The target, an ImmA/IrrE family metallo-endopeptidase from Micrococcaceae: MFDPWAIIGANPWIEIHHVRMPEGKPGATDGQRIIWLDERLTARERRCVLTHELIHLQYEHSECQAPKVERRVRTETSHLLIPWPELAKVQIADLSSLAEELNVTVQVLEDRLFALSPLEVDLLRERGVTISSDVSW

The starting design, a 66-residue minibinder: MSSSDYFKEFFKMMFEDMKELYKELKKSGKRPPKKVRRESFKSVAKKSGFDDEEFLDEMFEWMDNQ

Folding the sequences together gives this model.
């Protein structure tokens, strides 16, 4: 299972600052070496937000990005945290329970489901996976 | 350096994950025609913010060519 803290441990030049962030902004990066994380995040939320900021840092994004770019980062985050082999073996249909099992936020799970192709949907249905989401299956 | 190289490899993980899907489709014997597979991939990738047509075509061929 992907662990963004292992990435931090392997890259000690990255500085993590736990601070009170503005409402609606759980994390940020300078695109160079610093990541700020909202100090109020739960461990599960922090795992997701840190991963998201690491991807921004990888792309050297130093400021707010256009919606298209942010969508891309969200999709990449969801694939790192919920790779196909992990998604394809789940048996839980409830979003909240599935997000908990995968150790992600519901938002990250929704991002992963948003990125499903019709081919992936067909494979999941064949395996008996049923997810109670109204998002484009 | 080597840390930087290791770090850069993460931006490829989404497409490597999709390659596992394509291996499964080929193994299953339920593969729709290549044109349909390409359009399905590109539609989802574009919806996800990847809009470089040449890059997407290159990535599709890499994923689909097993």
């Amino acid at each position: 299972m992907f662990d963004p803290w292992a990435i931090i441990g392997a890259n000690p030049w990255i500085e993590i600052h736990h601070v009170r962030m503005p409402e609606g902004k759980p994390g940020a990066t300078d695109g160079q070496r610093i990541i700020w994380l909202d100090e109020r995040l739960t461990a599960r939320e922090r795992r997701c937000v840190l991963t998201h900021e690491l991807i921004h840092l990888q792309y050297e994004h130093s400021e707010c990005q256009a919606p298209k770019v942010e969508r891309r980062v969200r999709t990449e985050t969801s694939h790192l945290l919920i790779p196909w082999p992990e998604l394809a073996k789940v048996q839980i249909a409830d979003l909240s329970s599935l997000a908990e099992e995968l150790n992600v936020t519901v938002q990250v799970l929704e991002d992963r489901l948003f990125a499903l192709s019709p081919l992936e949907v067909d494979l999941l249905r064949e395996r008996g996976v049923t997810i109670s989401s109204d998002v484009s299956w | 350096m080597s840390s930087s190289d290791y770090f850069k490899e993460f931006f490829k993980m989404m497409f490597e994950d999709m390659k596992e899907l394509y291996k499964e489709l080929k193994k299953s014997g339920k593969r729709p025609p290549k044109k349909v597979r390409r359009e399905s991939f590109k539609s989802v990738a574009k919806k996800s913010g990847f809009d470089d047509e040449e890059f997407l075509d290159e990535m599709f061929e890499w994923m689909d060519n097993q």

The site ran from a largely hydrophobic target patch (Phe2, Ile7, Leu54, Leu80), past His79, Trp84 and Arg112, to Leu119 and Leu123. The binder's first helix lay along it, while its second helix reached target Arg72 and Phe114. Nothing was tested experimentally: all structures and effects on binding were computed.

## Mutant 1

Leu21→Met, in the binder's first helix, was predicted to destabilize the complex. Leucine had rested against target Trp84 and Glu120, whereas the mutant could not be placed reliably. A branched side chain may have fitted there better than flexible methionine.

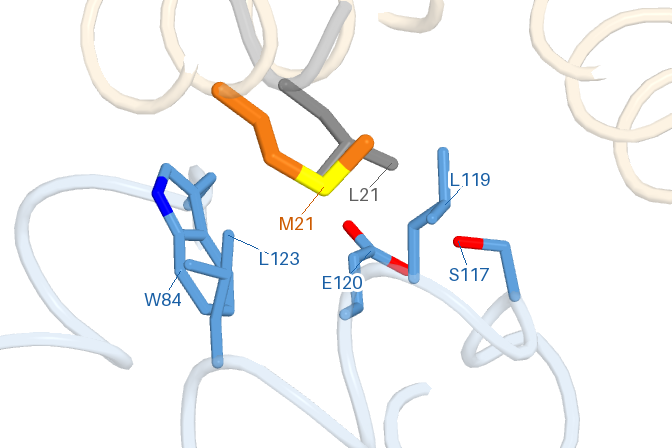
Leu21→Met near target Trp84 and Glu120, with the old side chain gray, the new one orange and target residues blue. Each close-up shows one of several predicted models, with close polar atoms joined by dashes; the text follows the consensus of the predictions, so the two can differ.

## Mutant 2

Lys8→Ser gave a predicted loss. This first-helix lysine had only grazed target Gln58, yet the mutant's placement was uncertain. Contacts explained little, though serine may have weakened the helix.

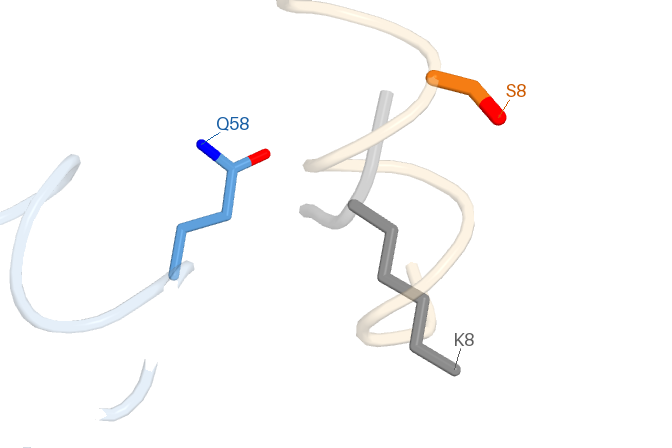
Lys8→Ser, overlaid on the earlier pose, beside target Gln58.

## Mutant 3

Phe7→Lys was predicted to stabilize the complex and was carried forward in the best design so far. Phenylalanine had contacted target Ile7, Leu54, Leu57 and Gln58. Lysine instead formed backbone-mediated hydrogen bonds with Gln58 and a salt bridge with target Glu60, suggesting that a positive charge suited this polar edge of the patch.

The binder also shifted. Its Tyr6 gained target Trp13 and Ile14, and its Met13 gained target Ile7, while its Phe10 lost Ile7 and a hydrogen bond to Gln58.

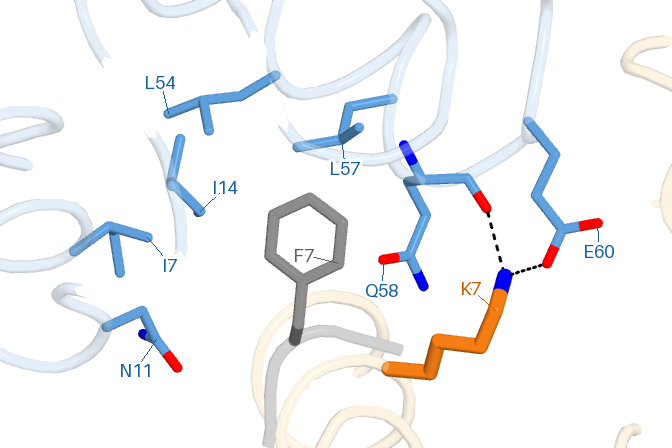
Phe7→Lys among target Ile7, Leu54, Leu57, Gln58 and Glu60.

## Mutant 4

Val44→Thr left predicted stability essentially unchanged and was not kept. In the shifted pose, this second-helix valine only brushed target Glu76, and threonine made no lasting contact, so little seemed to depend on it.

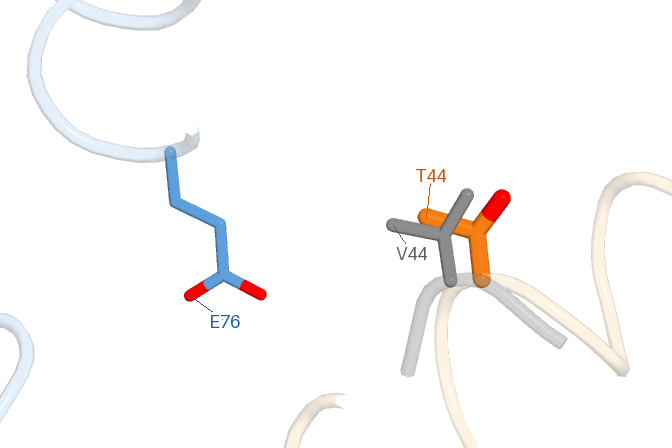
Val44→Thr beside target Glu76.

## Mutant 5

For Met13→Val with Ser48→His, the predicted effect was negative. Valine kept target Phe2 but exchanged Ile7 for Leu80. In the second helix, histidine lost serine's contact with target Tyr59 and its hydrogen bond to Glu76. The salt bridge from binder Lys7 also disappeared. Either edit could have been responsible.

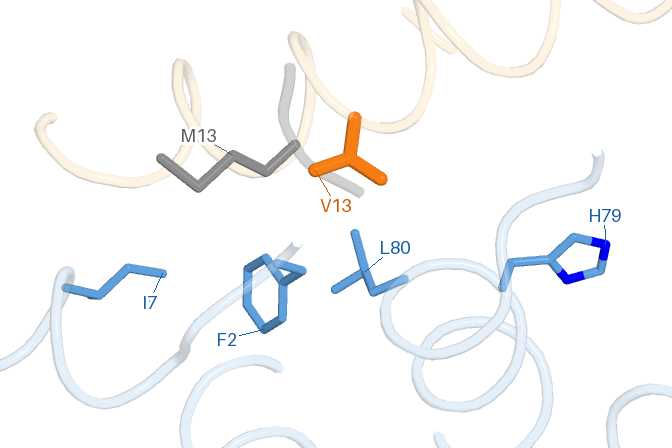
Met13→Val among target Phe2, Ile7, His79 and Leu80.

## Mutant 6

Glu9→Gln brought a large predicted loss. This first-helix glutamate had no stable target contact, and the mutant lacked a dependable pose, so contacts did not explain the cost of removing the charge.

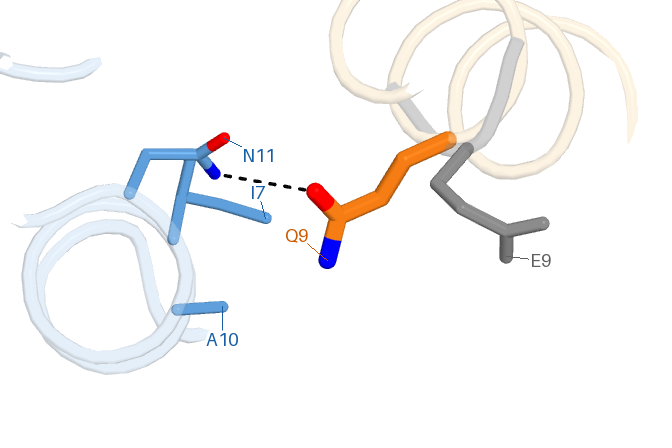
Glu9→Gln near target Ile7, Ala10 and Asn11.

## Mutant 7

Met1→Gln and Phe10→Leu together were predicted to destabilize the complex strongly. The terminal methionine had touched target Asn11 and Trp13, while the phenylalanine had nestled among target Phe2, Leu54, Ile55, Gln58 and Leu80. No trustworthy pose emerged. Leucine may have underfilled that patch, although the edits were not separated.

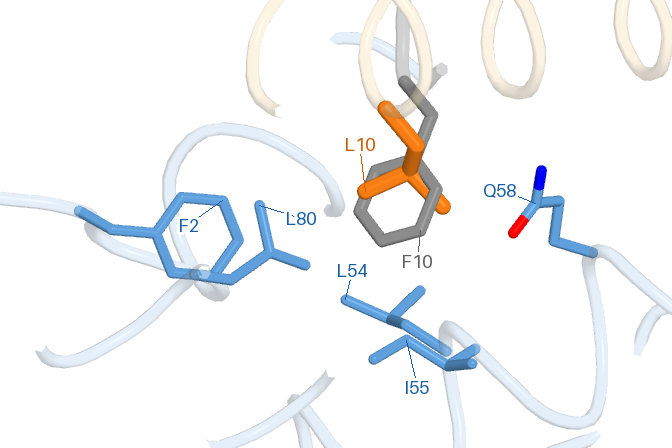
Phe10→Leu among target Phe2, Leu54, Ile55 and Leu80.

## Mutant 8

Pairing Phe10→Leu with Ser48→Ala produced a large predicted loss. The edits removed the ring from the hydrophobic patch and the hydroxyl that had bonded to target Glu76, and the binder's position became uncertain. Suspicion fell on Phe10→Leu, shared with the previous mutant but not tested alone.

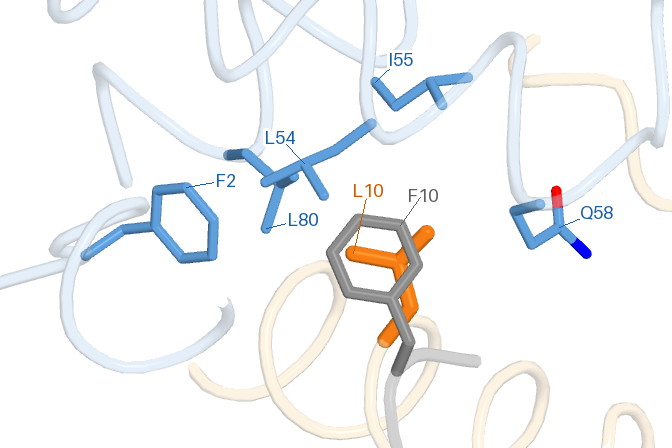
Phe10→Leu facing target Phe2, Leu54, Gln58 and Leu80.

## Mutant 9

The predicted effect of Phe10→Gln with Lys30→Leu was strongly negative. The first edit offered a polar amide to the hydrophobic patch, and the second removed a binder loop's salt bridge to target Glu126. Either could have mattered, and the mutant could not be positioned with confidence.

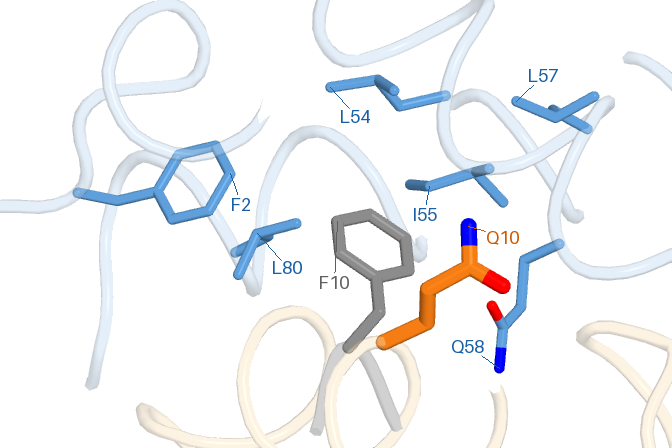
Phe10→Gln, overlaid on the earlier pose, among target Phe2, Leu54, Ile55 and Leu80.

## Mutant 10

Glu24→Asp, in the first helix, gave a predicted loss. Aspartate retained the salt bridge to target Arg127 and hydrogen-bonded to Trp84, but gave up glutamate's packing against Trp84 and Leu123. Side-chain length apparently mattered even with the charge preserved.

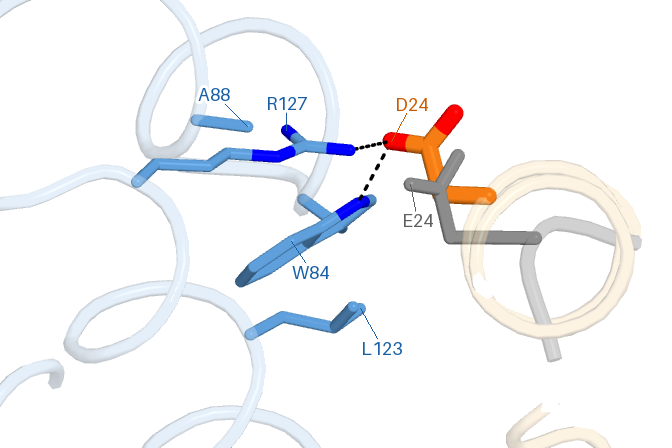
Glu24→Asp near target Trp84, Leu123 and Arg127.

## Mutant 11

Tyr6→Phe with Asp17→Leu was predicted to destabilize the complex greatly. Tyrosine had lain against target Ile7, Asn11, Trp13 and Ile14. Aspartate had hydrogen-bonded to target His79 and the Trp84 backbone and paired with Arg112. Leucine's side chain could form none of those bonds, a plausible cause, but the mutant's pose was unreliable and neither edit was isolated.

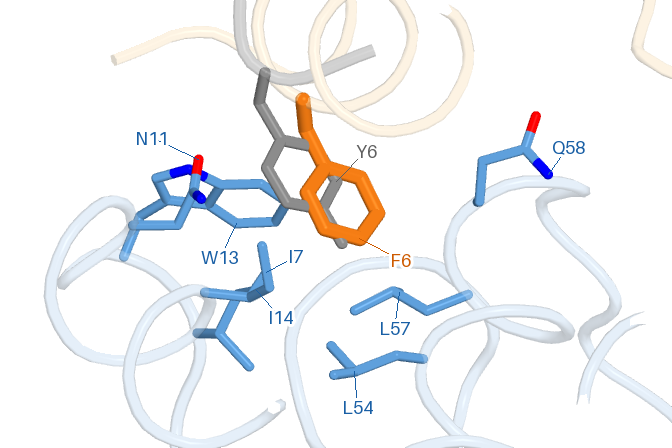
Tyr6→Phe among target Ile7, Asn11, Trp13 and Ile14.

## Mutant 12

Lys47→Ser with Ser48→Ala produced a large predicted gain, and both joined Lys7 in the best design so far. Lysine had leaned on target Arg72 and bonded to it through its backbone, whereas the new Ser47 offered a side-chain hydrogen bond. Ala48 kept target Tyr59 and traded the bond to Glu76 for a backbone hydrogen bond to His61.

Binder Val44 now packed against target Glu76, and binder Phe10 regained target Ile7. Smaller side chains may have let the second helix settle more snugly.

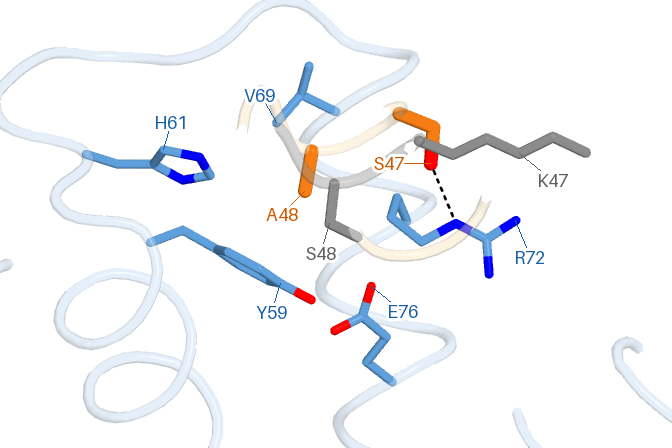
Lys47→Ser and Ser48→Ala near target Tyr59, His61, Arg72 and Glu76.

## Mutant 13

Ser3→Arg with Tyr6→Leu had a strongly negative predicted effect. Serine had made no regular contact, while arginine reached target Trp13 and Gln32 and paired with Glu60, which lost its salt bridge to binder Lys7. Leucine left tyrosine's site around target Trp13 and touched only Gln58. Both competition for Glu60 and loss of the ring may have contributed.

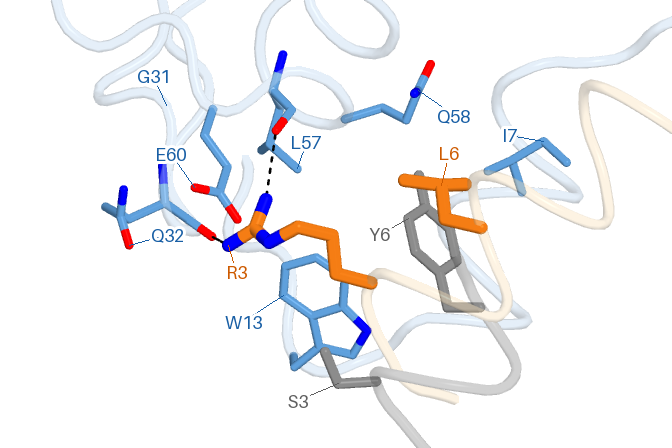
Ser3→Arg and Tyr6→Leu near target Trp13, Gln32, Gln58 and Glu60.

## Mutant 14

Alone, Ser3→Arg was predicted to destabilize the complex. Unlike serine, arginine touched target Trp13 and bonded to the Gln32 backbone, so the contacts did not account for the loss. The milder result suggested that Tyr6→Leu had added to the previous mutant's penalty.

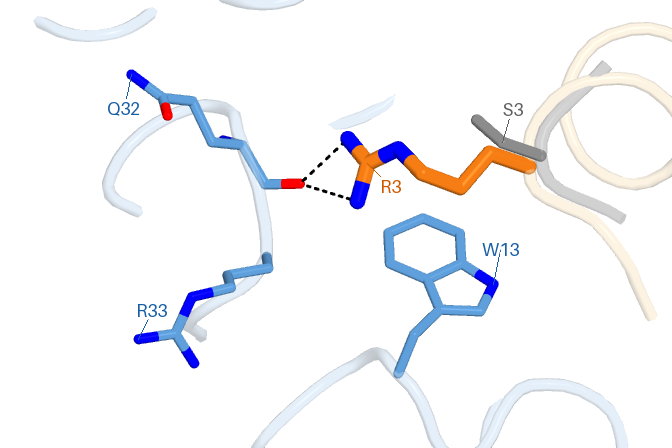
Ser3→Arg beside target Trp13, Gln32 and Arg33.

## Mutant 15

Val44→Thr gave a predicted loss against the best design so far. Valine now packed against target Arg72 and Glu76, and threonine held only Arg72. The edit had been neutral in mutant 4, so a hydroxyl probably became costly once this position lay against the target.

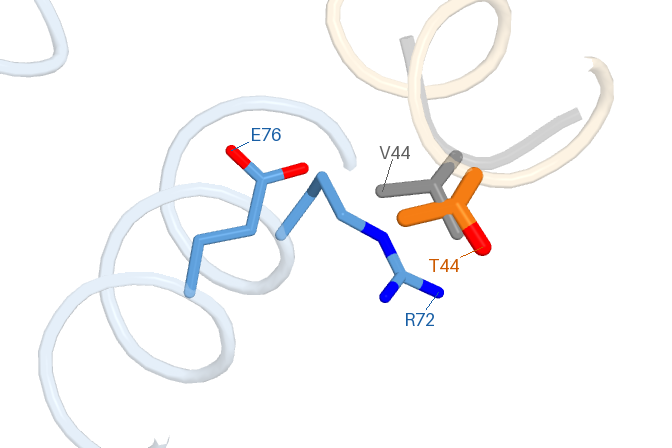
Val44→Thr beside target Arg72 and Glu76.

## Mutant 16

Ser3→Arg combined with Glu20→Ala led to a large predicted loss. Arginine again met target Trp13 and Gln32, and alanine touched target Pro85 where glutamate had lacked a steady partner. Glu20→Ala seemed to deepen the loss seen with arginine alone, for reasons the contacts did not reveal.

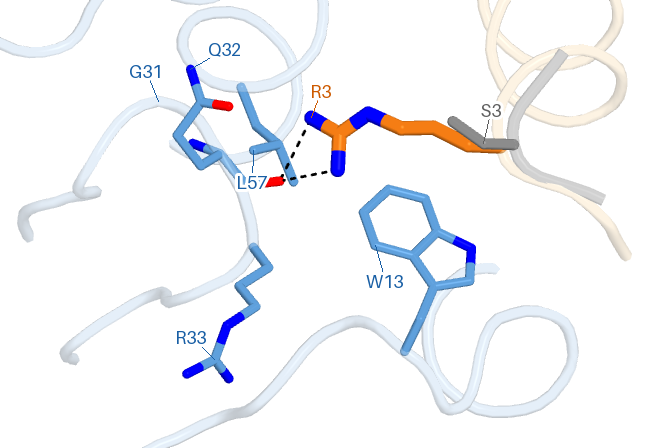
Ser3→Arg near target Trp13, Gln32 and Leu57.

## Mutant 17

Asp17→Ser was predicted to destabilize the complex severely. Serine preserved the contact with target Pro83 and the bond to the Trp84 backbone, but lost the His79 hydrogen bond and the Arg112 salt bridge. The carboxylate therefore appeared valuable despite the nearby negative charge of target Glu120.

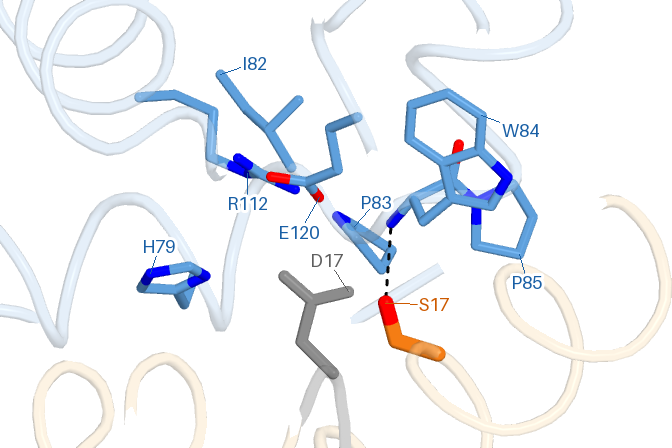
Asp17→Ser among target His79, Pro83, Trp84 and Arg112.

## Mutant 18

For Glu24→Asp with Val44→Thr, the predicted loss was large. Aspartate replaced packing against target Trp84 with a hydrogen bond and paired with Arg127, while threonine lost target Arg72 and scarcely reached Glu76. Each edit had been unfavorable alone, in mutants 10 and 15, and their costs may have accumulated.

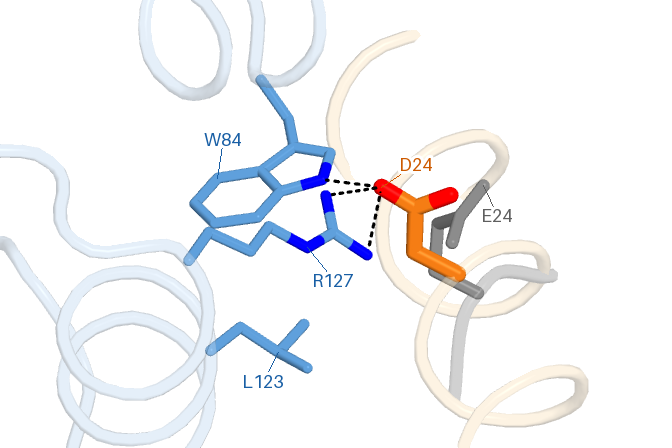
Glu24→Asp beside target Trp84, Leu123 and Arg127.

## Mutant 19

The reversion Ala48→Ser had a sharply negative predicted effect. Serine kept target Tyr59 and recovered its bond to Glu76, but lost the backbone bond to His61. Binder Val44 and Phe10 lost their packing against target Glu76 and Ile7, respectively. This isolated alanine as important, at least alongside Ser47, perhaps because the hydroxyl held the helix in a poorer position.

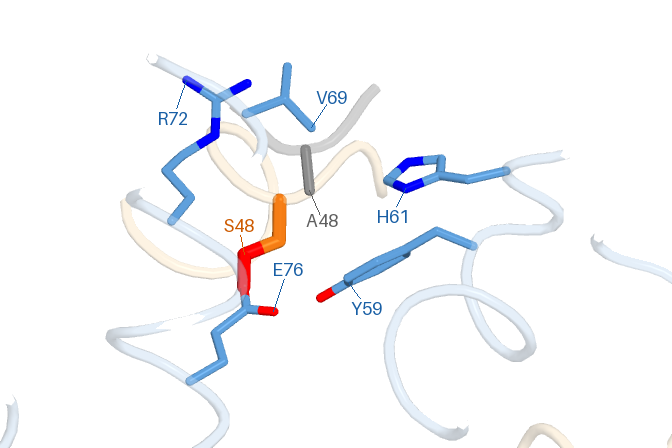
Ala48→Ser near target Tyr59, His61 and Glu76.

## The final design and the target's preferences

Mutant 12 was the best overall, carrying Phe7→Lys, Lys47→Ser and Ser48→Ala, with a large predicted gain over the start and a confidently modelled interface.

Its sequence: MSSSDYKKEFFKMMFEDMKELYKELKKSGKRPPKKVRRESFKSVAKSAGFDDEEFLDEMFEWMDNQ

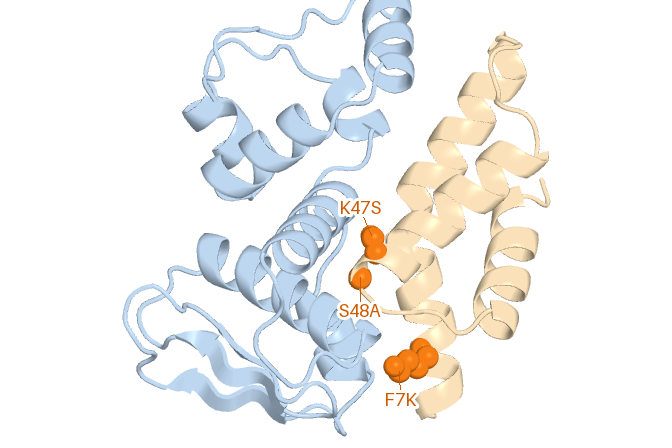
The final complex, with the target pale blue, the binder pale orange and side chains differing from the start as orange spheres.

The predictions favored a first helix that matched both the hydrophobic and the charged parts of the site. Binder Lys7 supplied a positive charge for target Glu60, and binder Asp17 a carboxylate for target His79 and Arg112. Aromatic rings appeared preferable at binder position 6, against target Trp13 and Ile14, and at position 10, in the hydrophobic patch, although both were changed only in paired edits. Near target Trp84, binder Leu21 and Glu24 fared better than their close substitutes.

On the second helix, the predictions favored compact residues: nonpolar Val44 against target Arg72 and Glu76, and especially Ala48 against target Tyr59 and His61. Binder Ser47 bonded to Arg72, but its own contribution was not isolated. The predictions argued against serine at binder positions 17 and 48, threonine at 44, a shorter acid at 24 and arginine at 3. They also discouraged treating binder Lys8, Glu9 or Glu20 as free to change merely because these hardly touched the target.